# Substitutions in a nanobody designed against bacterial fumarase D

Target, fumarase D: MDYEEMAQMRYQEMCRIVGDVVFAMVAEGHETKRVAIADVIRTELAKGLEKWDEDQLQCMELAVKLLEE

Starting nanobody: QVQLVESGGALVQPGGSLRLSCAASGRTISDFSMRWYRQAPGKEREWVAYILYSGGTTIYEDSVKGRFTISRDDARNTVYLQMNSLKPEDTAVYYCAARDVLDPSSYVYWGQGTQVTVSS

Predicted complex (target, then binder):
Amino acid sequence: MDYEEMAQMRYQEMCRIVGDVVFAMVAEGHETKRVAIADVIRTELAKGLEKWDEDQLQCMELAVKLLEE
Amino acid sequence: QVQLVESGGALVQPGGSLRLSCAASGRTISDFSMRWYRQAPGKEREWVAYILYSGGTTIYEDSVKGRFTISRDDARNTVYLQMNSLKPEDTAVYYCAARDVLDPSSYVYWGQGTQVTVSS
């Protein structure tokens, strides 16, 4: 797999994770501002290396970074 | 390219404390997630602690929770592992590892390791 394909796969998985988080927050009636979404993703990340595979954790790291810029 | 150099490993009595340092060079680590691993003789390397690029999220392996603390000082380009209440089972070579959060590859930079020995 080349660099461009890895970047595309990572971006797509990151978008899926963020989308799942946002729609879960909407369903529960929560605010969906950038900071709130980042906070939820940080909470999932903190559940740790036991719960998430390495690729998922890396996507969560990127999502938090982009949301908090 | 990032180079990682661990230091602070020593011989210490049970119940003692040590602070390990992981000095990075080549690039700043402000966008890097950082981890400590350890490897005891005859065993596979195991994850110990994790800190997110911002320092806001830390995660610990169950056997070290409450005793070990990972921290980062991005101004010094350095990551630390404060180890308290050390036990003989903590005896291992401790490795620092770094991954650029912005890098789409799974590339991980590794240090050379520093020996920690806990014995009475």

The site was almost entirely helical. Target E61 lay against all three of the binder's complementarity-determining regions (CDRs), with charged target residues R10, R42, E54, K65 and E68 around it. Target L45, A46 and L49 formed one nonpolar patch, and Y3, M6 and A7 another.

All structures were computed, and each outcome was inferred from a prediction of the interface rather than measured. Numbering is sequential along each chain and follows no antibody scheme. Each step was made on, and compared with, the baseline: the best design up to that point.

## 1. I59->L

Binder I59, in CDR2, rested against target L45, A46 and G48. With leucine, predicted affinity fell sharply, and the starting design remained the baseline. The variant could not be placed reliably on the target. Since both side chains are nonpolar and equal in size, the fit probably depended on isoleucine's branching close to the backbone.

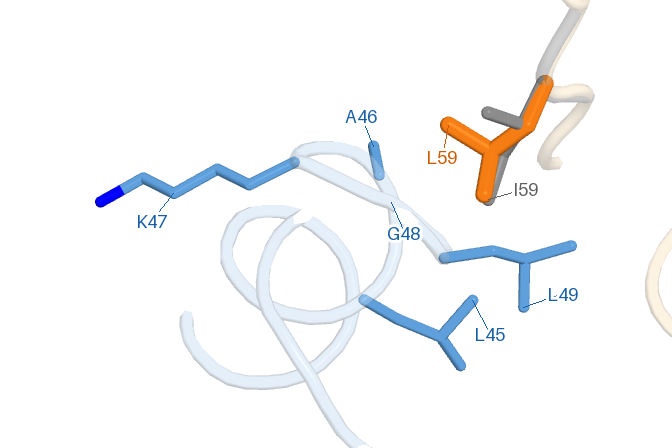
I59->L overlaid on the baseline pose, with the old side chain gray, the new one orange and target L45, A46, K47, G48 and L49 blue. Only one of the repeated predictions is pictured each time, with dashes for its possible hydrogen bonds; a bond that most other predictions lack is treated as absent in the text.

## 2. G56->D + S106->G + V108->Y

Binder G56 (CDR2) and V108 (CDR3) had no consistent target contact, while S106 (CDR3) grazed target D55 and Q58. The variant was predicted to bind far more tightly, and all three substitutions entered the baseline.

D56 formed a salt bridge with target R42, Y108 lay against target E54 and hydrogen-bonded to it, and G106 only brushed target Q58. Binder V101 also gained contact with target K65, and a like-charge approach between binder D62 and target E50 disappeared. Giving two charged target residues new partners plausibly explained the gain, although no substitution was isolated.

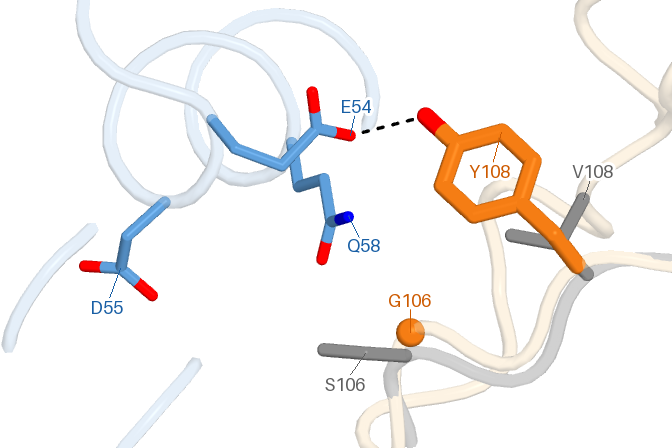
V108->Y and S106->G with target E54, D55 and Q58.

## 3. Y50->R + D56->E + I59->L

In CDR2, Y50 hydrogen-bonded to target E61, D56 paired with target R42, and I59 covered target L45, A46, G48 and L49. Predicted binding was much weaker, and the baseline stood. No dependable complex emerged. I59->L had been damaging alone and may have sufficed here, leaving the other two effects unknown.

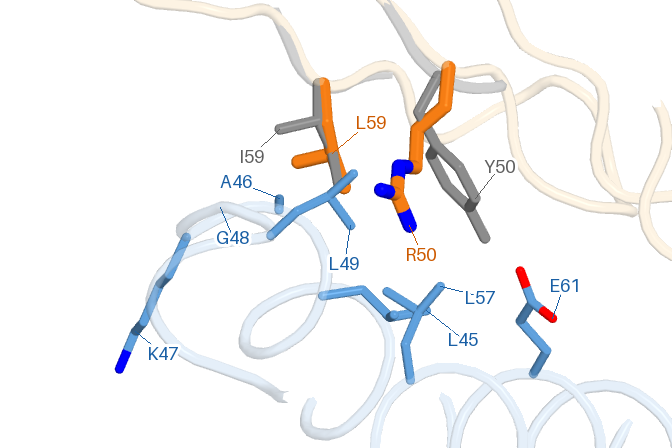
Y50->R and I59->L overlaid on the baseline pose, near target L45, A46, L49 and E61.

## 4. D31->A + R35->P + S105->I

CDR1 residues D31 and R35 formed salt bridges with target K65 and E54, respectively, and S105 in CDR3 touched target M6. A large fall in predicted affinity ruled this combination out. Its binding geometry was uncertain, but both bridging charges were gone, and proline may have disturbed the binder strand carrying position 35.

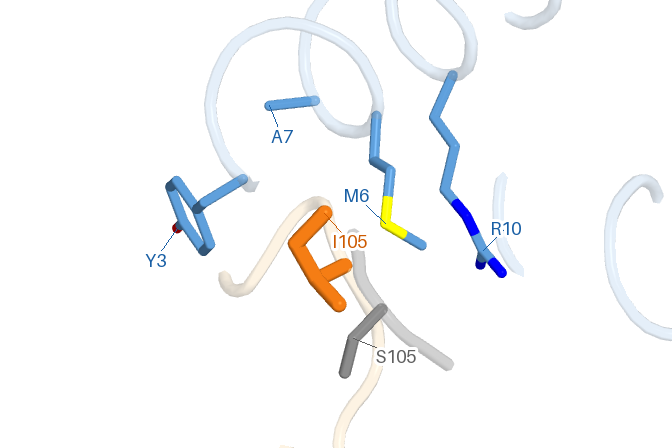
S105->I beside target Y3, M6, A7 and R10.

## 5. Y50->Q + R99->S + D103->L

Binder Y50 hydrogen-bonded to target E61. R99, in CDR3, formed a salt bridge with the same glutamate while lying near target Q58 and R10, and binder D103 skimmed target Y3 and R10. This variant was predicted to bind far more weakly and was dropped. Its contacts could not be assigned. Replacing two partners of E61 probably outweighed any relief of repulsion between the two arginines.

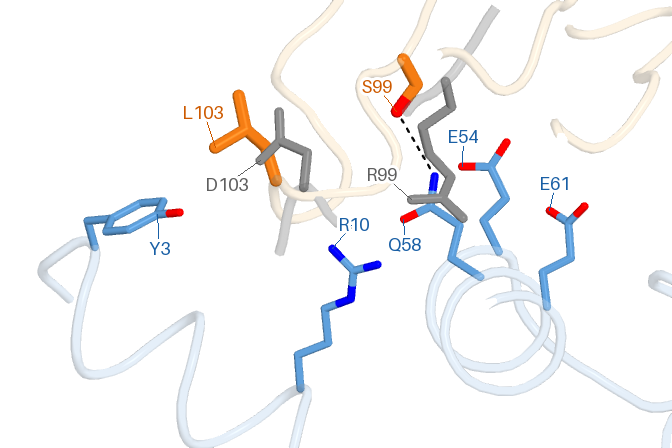
R99->S and D103->L with target Y3, R10, E54, Q58 and E61.

## 6. R35->Q + L52->R + T57->F

Binder R35 paired with target E54, while in CDR2, L52 lay against target R42 and E61, and T57 against target A46. Predicted affinity dropped steeply, leaving the baseline unchanged. Without a trustworthy complex, the lost salt bridge, the new charge near R42 and crowding at A46 all remained possible causes.

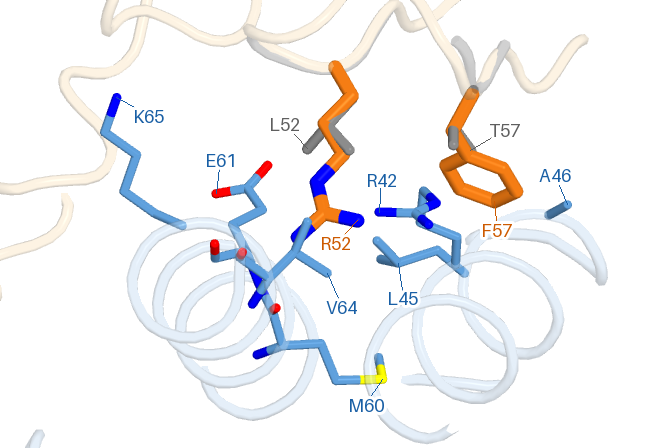
L52->R and T57->F overlaid on the baseline pose, near target R42, L45, A46 and E61.

## 7. S33->Y

The small CDR1 residue S33 hydrogen-bonded to target E61. The tyrosine variant was predicted to bind much more weakly and was not kept. It had no well-defined position on the target. Tyrosine retains a hydroxyl but carries it beyond a rigid ring, which probably could not fit among the binder side chains surrounding E61.

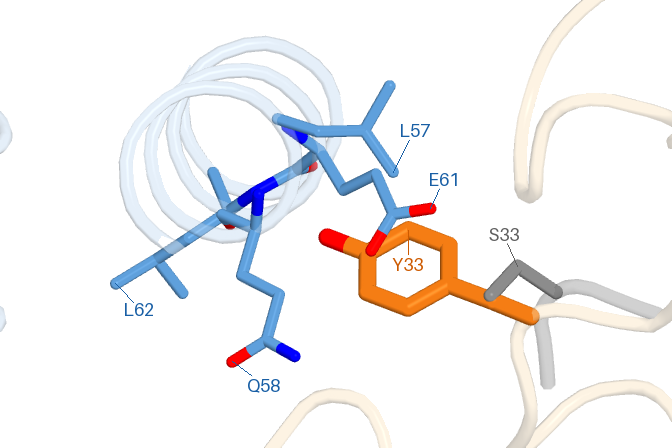
S33->Y overlaid on the baseline pose, with target L57, Q58, E61 and L62.

## 8. D31->N + Y53->W + D56->R

Binder D31 and D56 paired with target K65 and R42, respectively. Y53, in CDR2, lay across target V64, K65 and E68 and hydrogen-bonded to E68. Together the substitutions greatly lowered predicted affinity, and the baseline held. The modelled arrangement was unreliable. Placing an arginine opposite R42 and removing the tyrosine hydroxyl were both plausible liabilities.

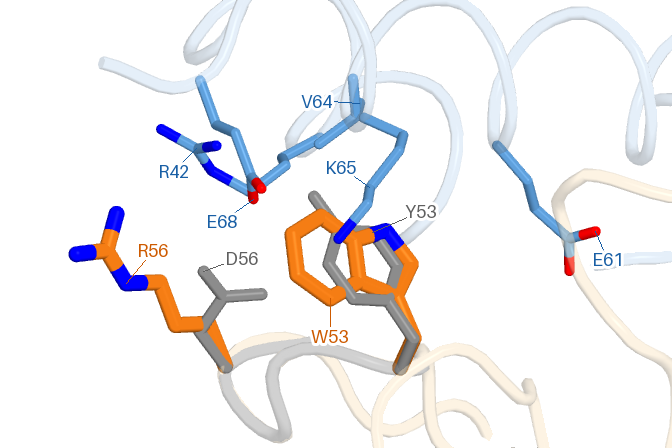
Y53->W and D56->R overlaid on the baseline pose, near target R42, V64, K65 and E68.

## 9. L52->R

Binder L52 contacted target R42 and E61. Arginine here caused a large loss of predicted affinity and was rejected. No clear binding mode remained. Although arginine could in principle pair with E61, its length and its repulsion of R42 probably suited this space poorly. This substitution alone could have accounted for step 6.

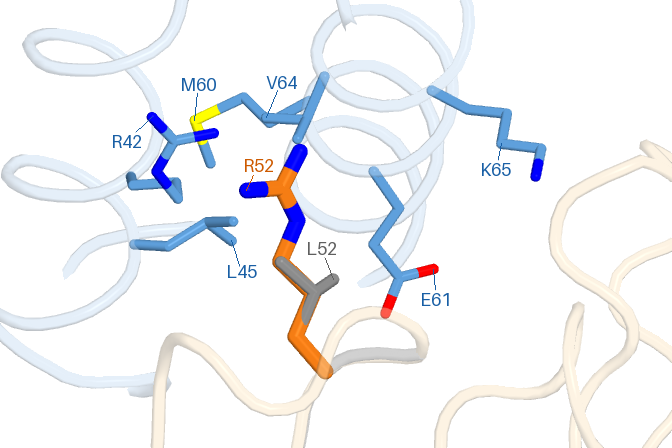
L52->R overlaid on the baseline pose, near target R42, L45, E61 and V64.

## 10. V101->Y

In CDR3, V101 sat against target E61 and K65. Predicted binding weakened greatly, so valine stayed.

Y101 kept both contacts and made a backbone hydrogen bond to target R10, while binder R35 and Y53 gained interactions with target E61. However, binder D31 lost its salt bridge to target K65, L52 its contact with target R42, and Y53 its contact with target V64. The larger ring apparently shifted the surrounding interface at a cost the new contacts did not repay.

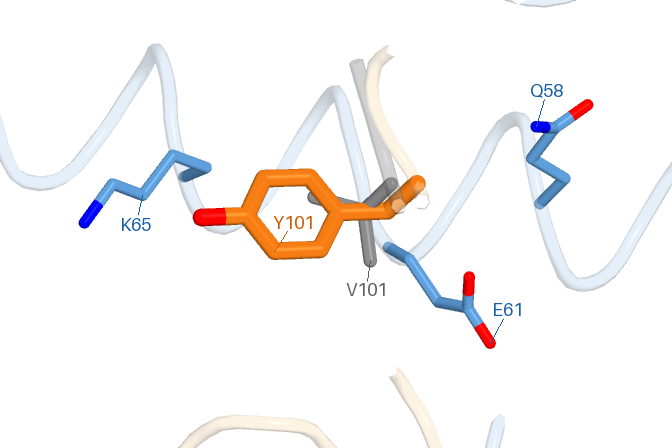
V101->Y with target Q58, E61 and K65.

## 11. D56->Y + R99->H + V101->N

Binder D56 and R99 formed salt bridges with target R42 and E61, respectively, and V101 touched target E61 and K65. The variant fell far below the baseline in predicted affinity and was set aside. Its placement was unresolved. Tyrosine and a mostly neutral histidine were unlikely to sustain the salt bridges, and asparagine put a polar group at a nonpolar contact.

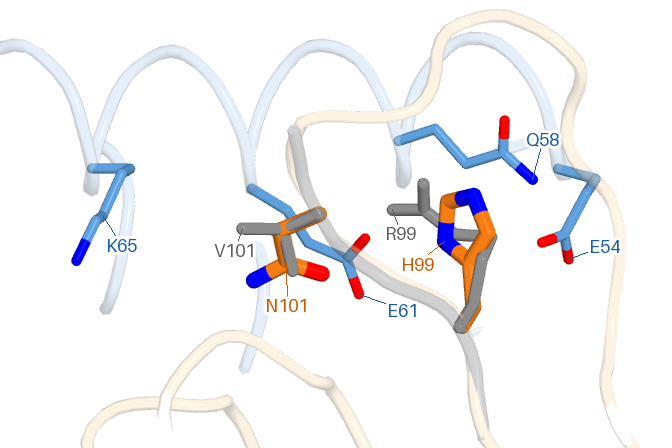
R99->H and V101->N overlaid on the baseline pose, with target E54, Q58, E61 and K65.

## 12. V101->I

Binder V101 leaned on target E61 and K65. Predicted affinity was essentially unchanged with isoleucine, and the baseline kept valine. I101 preserved both contacts and made a backbone hydrogen bond to target R10, with no evident benefit. One extra carbon on a similarly branched side chain seemed to fit without disturbing its neighbors.

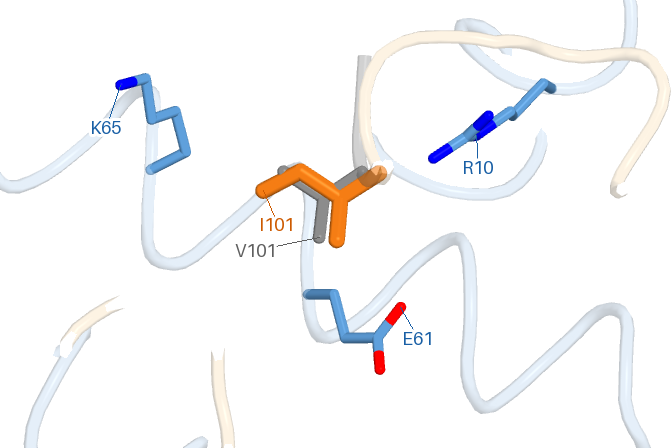
V101->I with target R10, E61 and K65.

## 13. Y53->W

Binder Y53 covered target V64, K65 and E68, with a hydrogen bond to E68. With tryptophan, the nanobody was predicted to bind far more weakly, and tyrosine was retained. The new contacts were uncertain. The broader indole probably could not reproduce tyrosine's fit and hydroxyl position, a defect that may also have explained step 8.

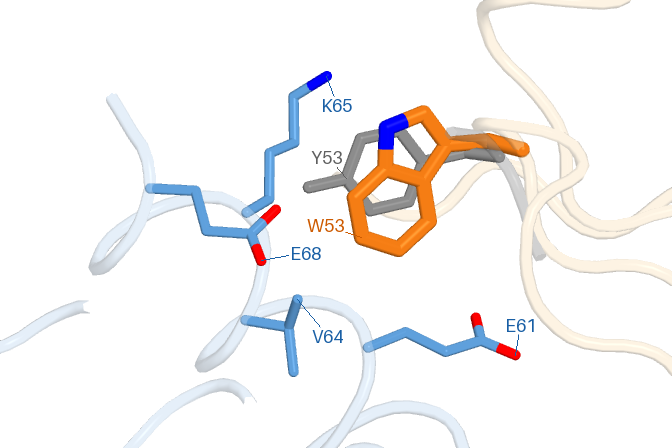
Y53->W with target E61, V64, K65 and E68.

## 14. V101->W

The compact side chain of binder V101 met target E61 and K65. Tryptophan lowered predicted affinity severely and was not adopted. No reliable complex was obtained, but the series suggested a size limit: valine and isoleucine were tolerated, whereas both aromatic residues were not.

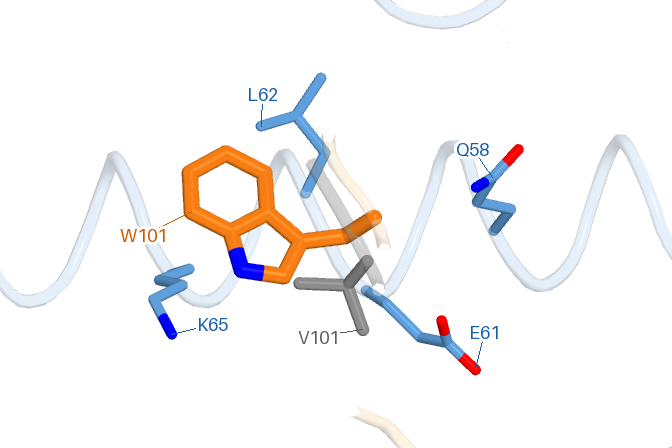
V101->W with target Q58, E61, L62 and K65.

## 15. Y53->Q + P104->H + Y108->R

Binder Y53 and Y108 hydrogen-bonded to target E68 and E54, respectively, and P104 in CDR3 nestled against target Y3, M6 and A7. Much weaker binding was predicted, and the baseline remained. The variant's orientation was poorly defined. Losing two tyrosine contacts and a loop-stiffening proline may each have contributed.

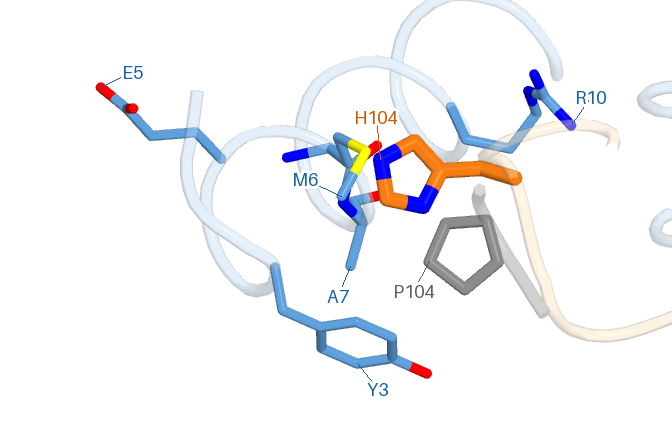
P104->H overlaid on the baseline pose, near target Y3, M6, A7 and R10.

## 16. D31->N

Binder D31, in CDR1, formed a salt bridge with target K65. Predicted affinity rose, and N31 joined the baseline. The similarly sized, neutral asparagine hydrogen-bonded to K65 instead. The contacts alone did not explain the gain, though an amide may cost less to remove from water than a carboxylate. The loss in step 8 therefore probably came from its other substitutions.

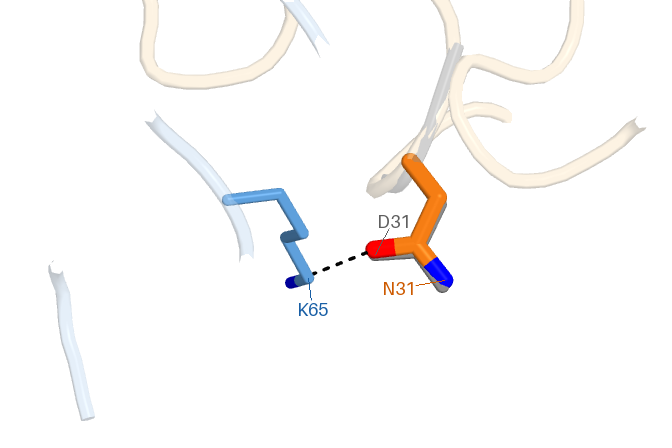
D31->N beside target K65.

## 17. V101->D + P104->G + Y108->K

In CDR3, V101 touched target E61 and K65, P104 met target Y3, M6 and A7, and Y108 engaged target E54. Predicted affinity declined sharply, and none of the three was carried forward. The binder could not be positioned with confidence. Aspartate may have repelled E61, glycine loosened the loop, or lysine failed to replace the ring against E54.

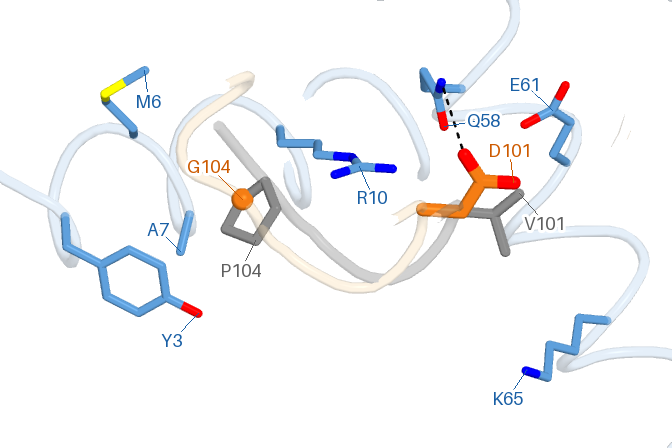
P104->G and V101->D near target Y3, M6, A7, E61 and K65.

## 18. L52->S + Y53->W + I59->L

In CDR2, L52 contacted target R42, L45 and E61; Y53 met target V64, K65 and E68; and I59 lay on target A46, G48 and L49. The variant was predicted to bind much more weakly, so the baseline stood. Its contacts were indeterminate. Y53->W and I59->L had each been damaging alone, so the effect of L52->S could not be judged.

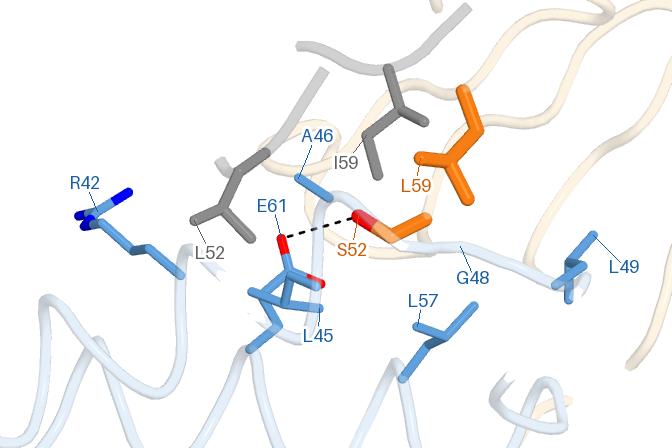
I59->L and L52->S near target R42, L45, A46, L49 and E61.

## The best design and what the predictions favored

Best design: QVQLVESGGALVQPGGSLRLSCAASGRTISNFSMRWYRQAPGKEREWVAYILYSGDTTIYEDSVKGRFTISRDDARNTVYLQMNSLKPEDTAVYYCAARDVLDPSGYYYWGQGTQVTVSS

This design carried D31->N + G56->D + S106->G + V108->Y. It was predicted to bind far more tightly than the start, with moderate confidence in the modelled interface.

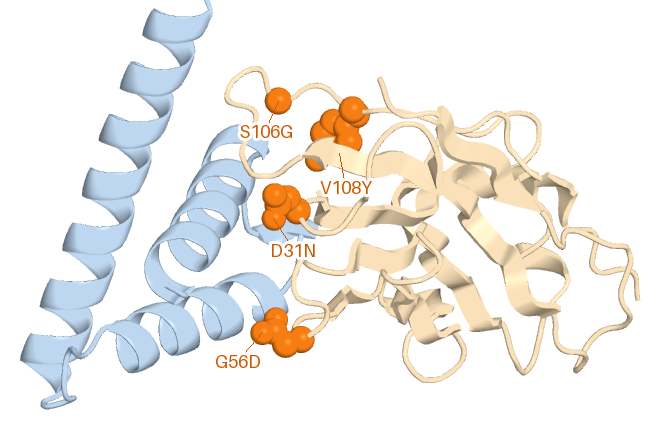
The whole final complex, with the target pale blue, the binder pale orange and side chains that differ from the start as orange spheres.

The predictions favored a binder that surrounded target E61 with hydrogen bonds from a small S33 and from Y50, plus a salt bridge from R99; the latter two were changed only in combinations. Around this center, single substitutions supported nonpolar leucine at binder position 52, tyrosine at 53 facing target E68, isoleucine at 59, and valine or isoleucine at 101. At 31, neutral asparagine was preferred to aspartate opposite target K65.

Binder D56 opposite target R42 and Y108 against target E54 were favored as a set with G106. The best design also kept R35 paired with target E54 and P104 on the target's N-terminal helix, although neither was tested alone.

The predictions disfavored added aromatic bulk at binder positions 33 and 101, arginine at 52, and even the conservative-looking Y53->W and I59->L. This target appeared to reward new polar partners for its charged residues, provided the close fit of the existing contacts was preserved.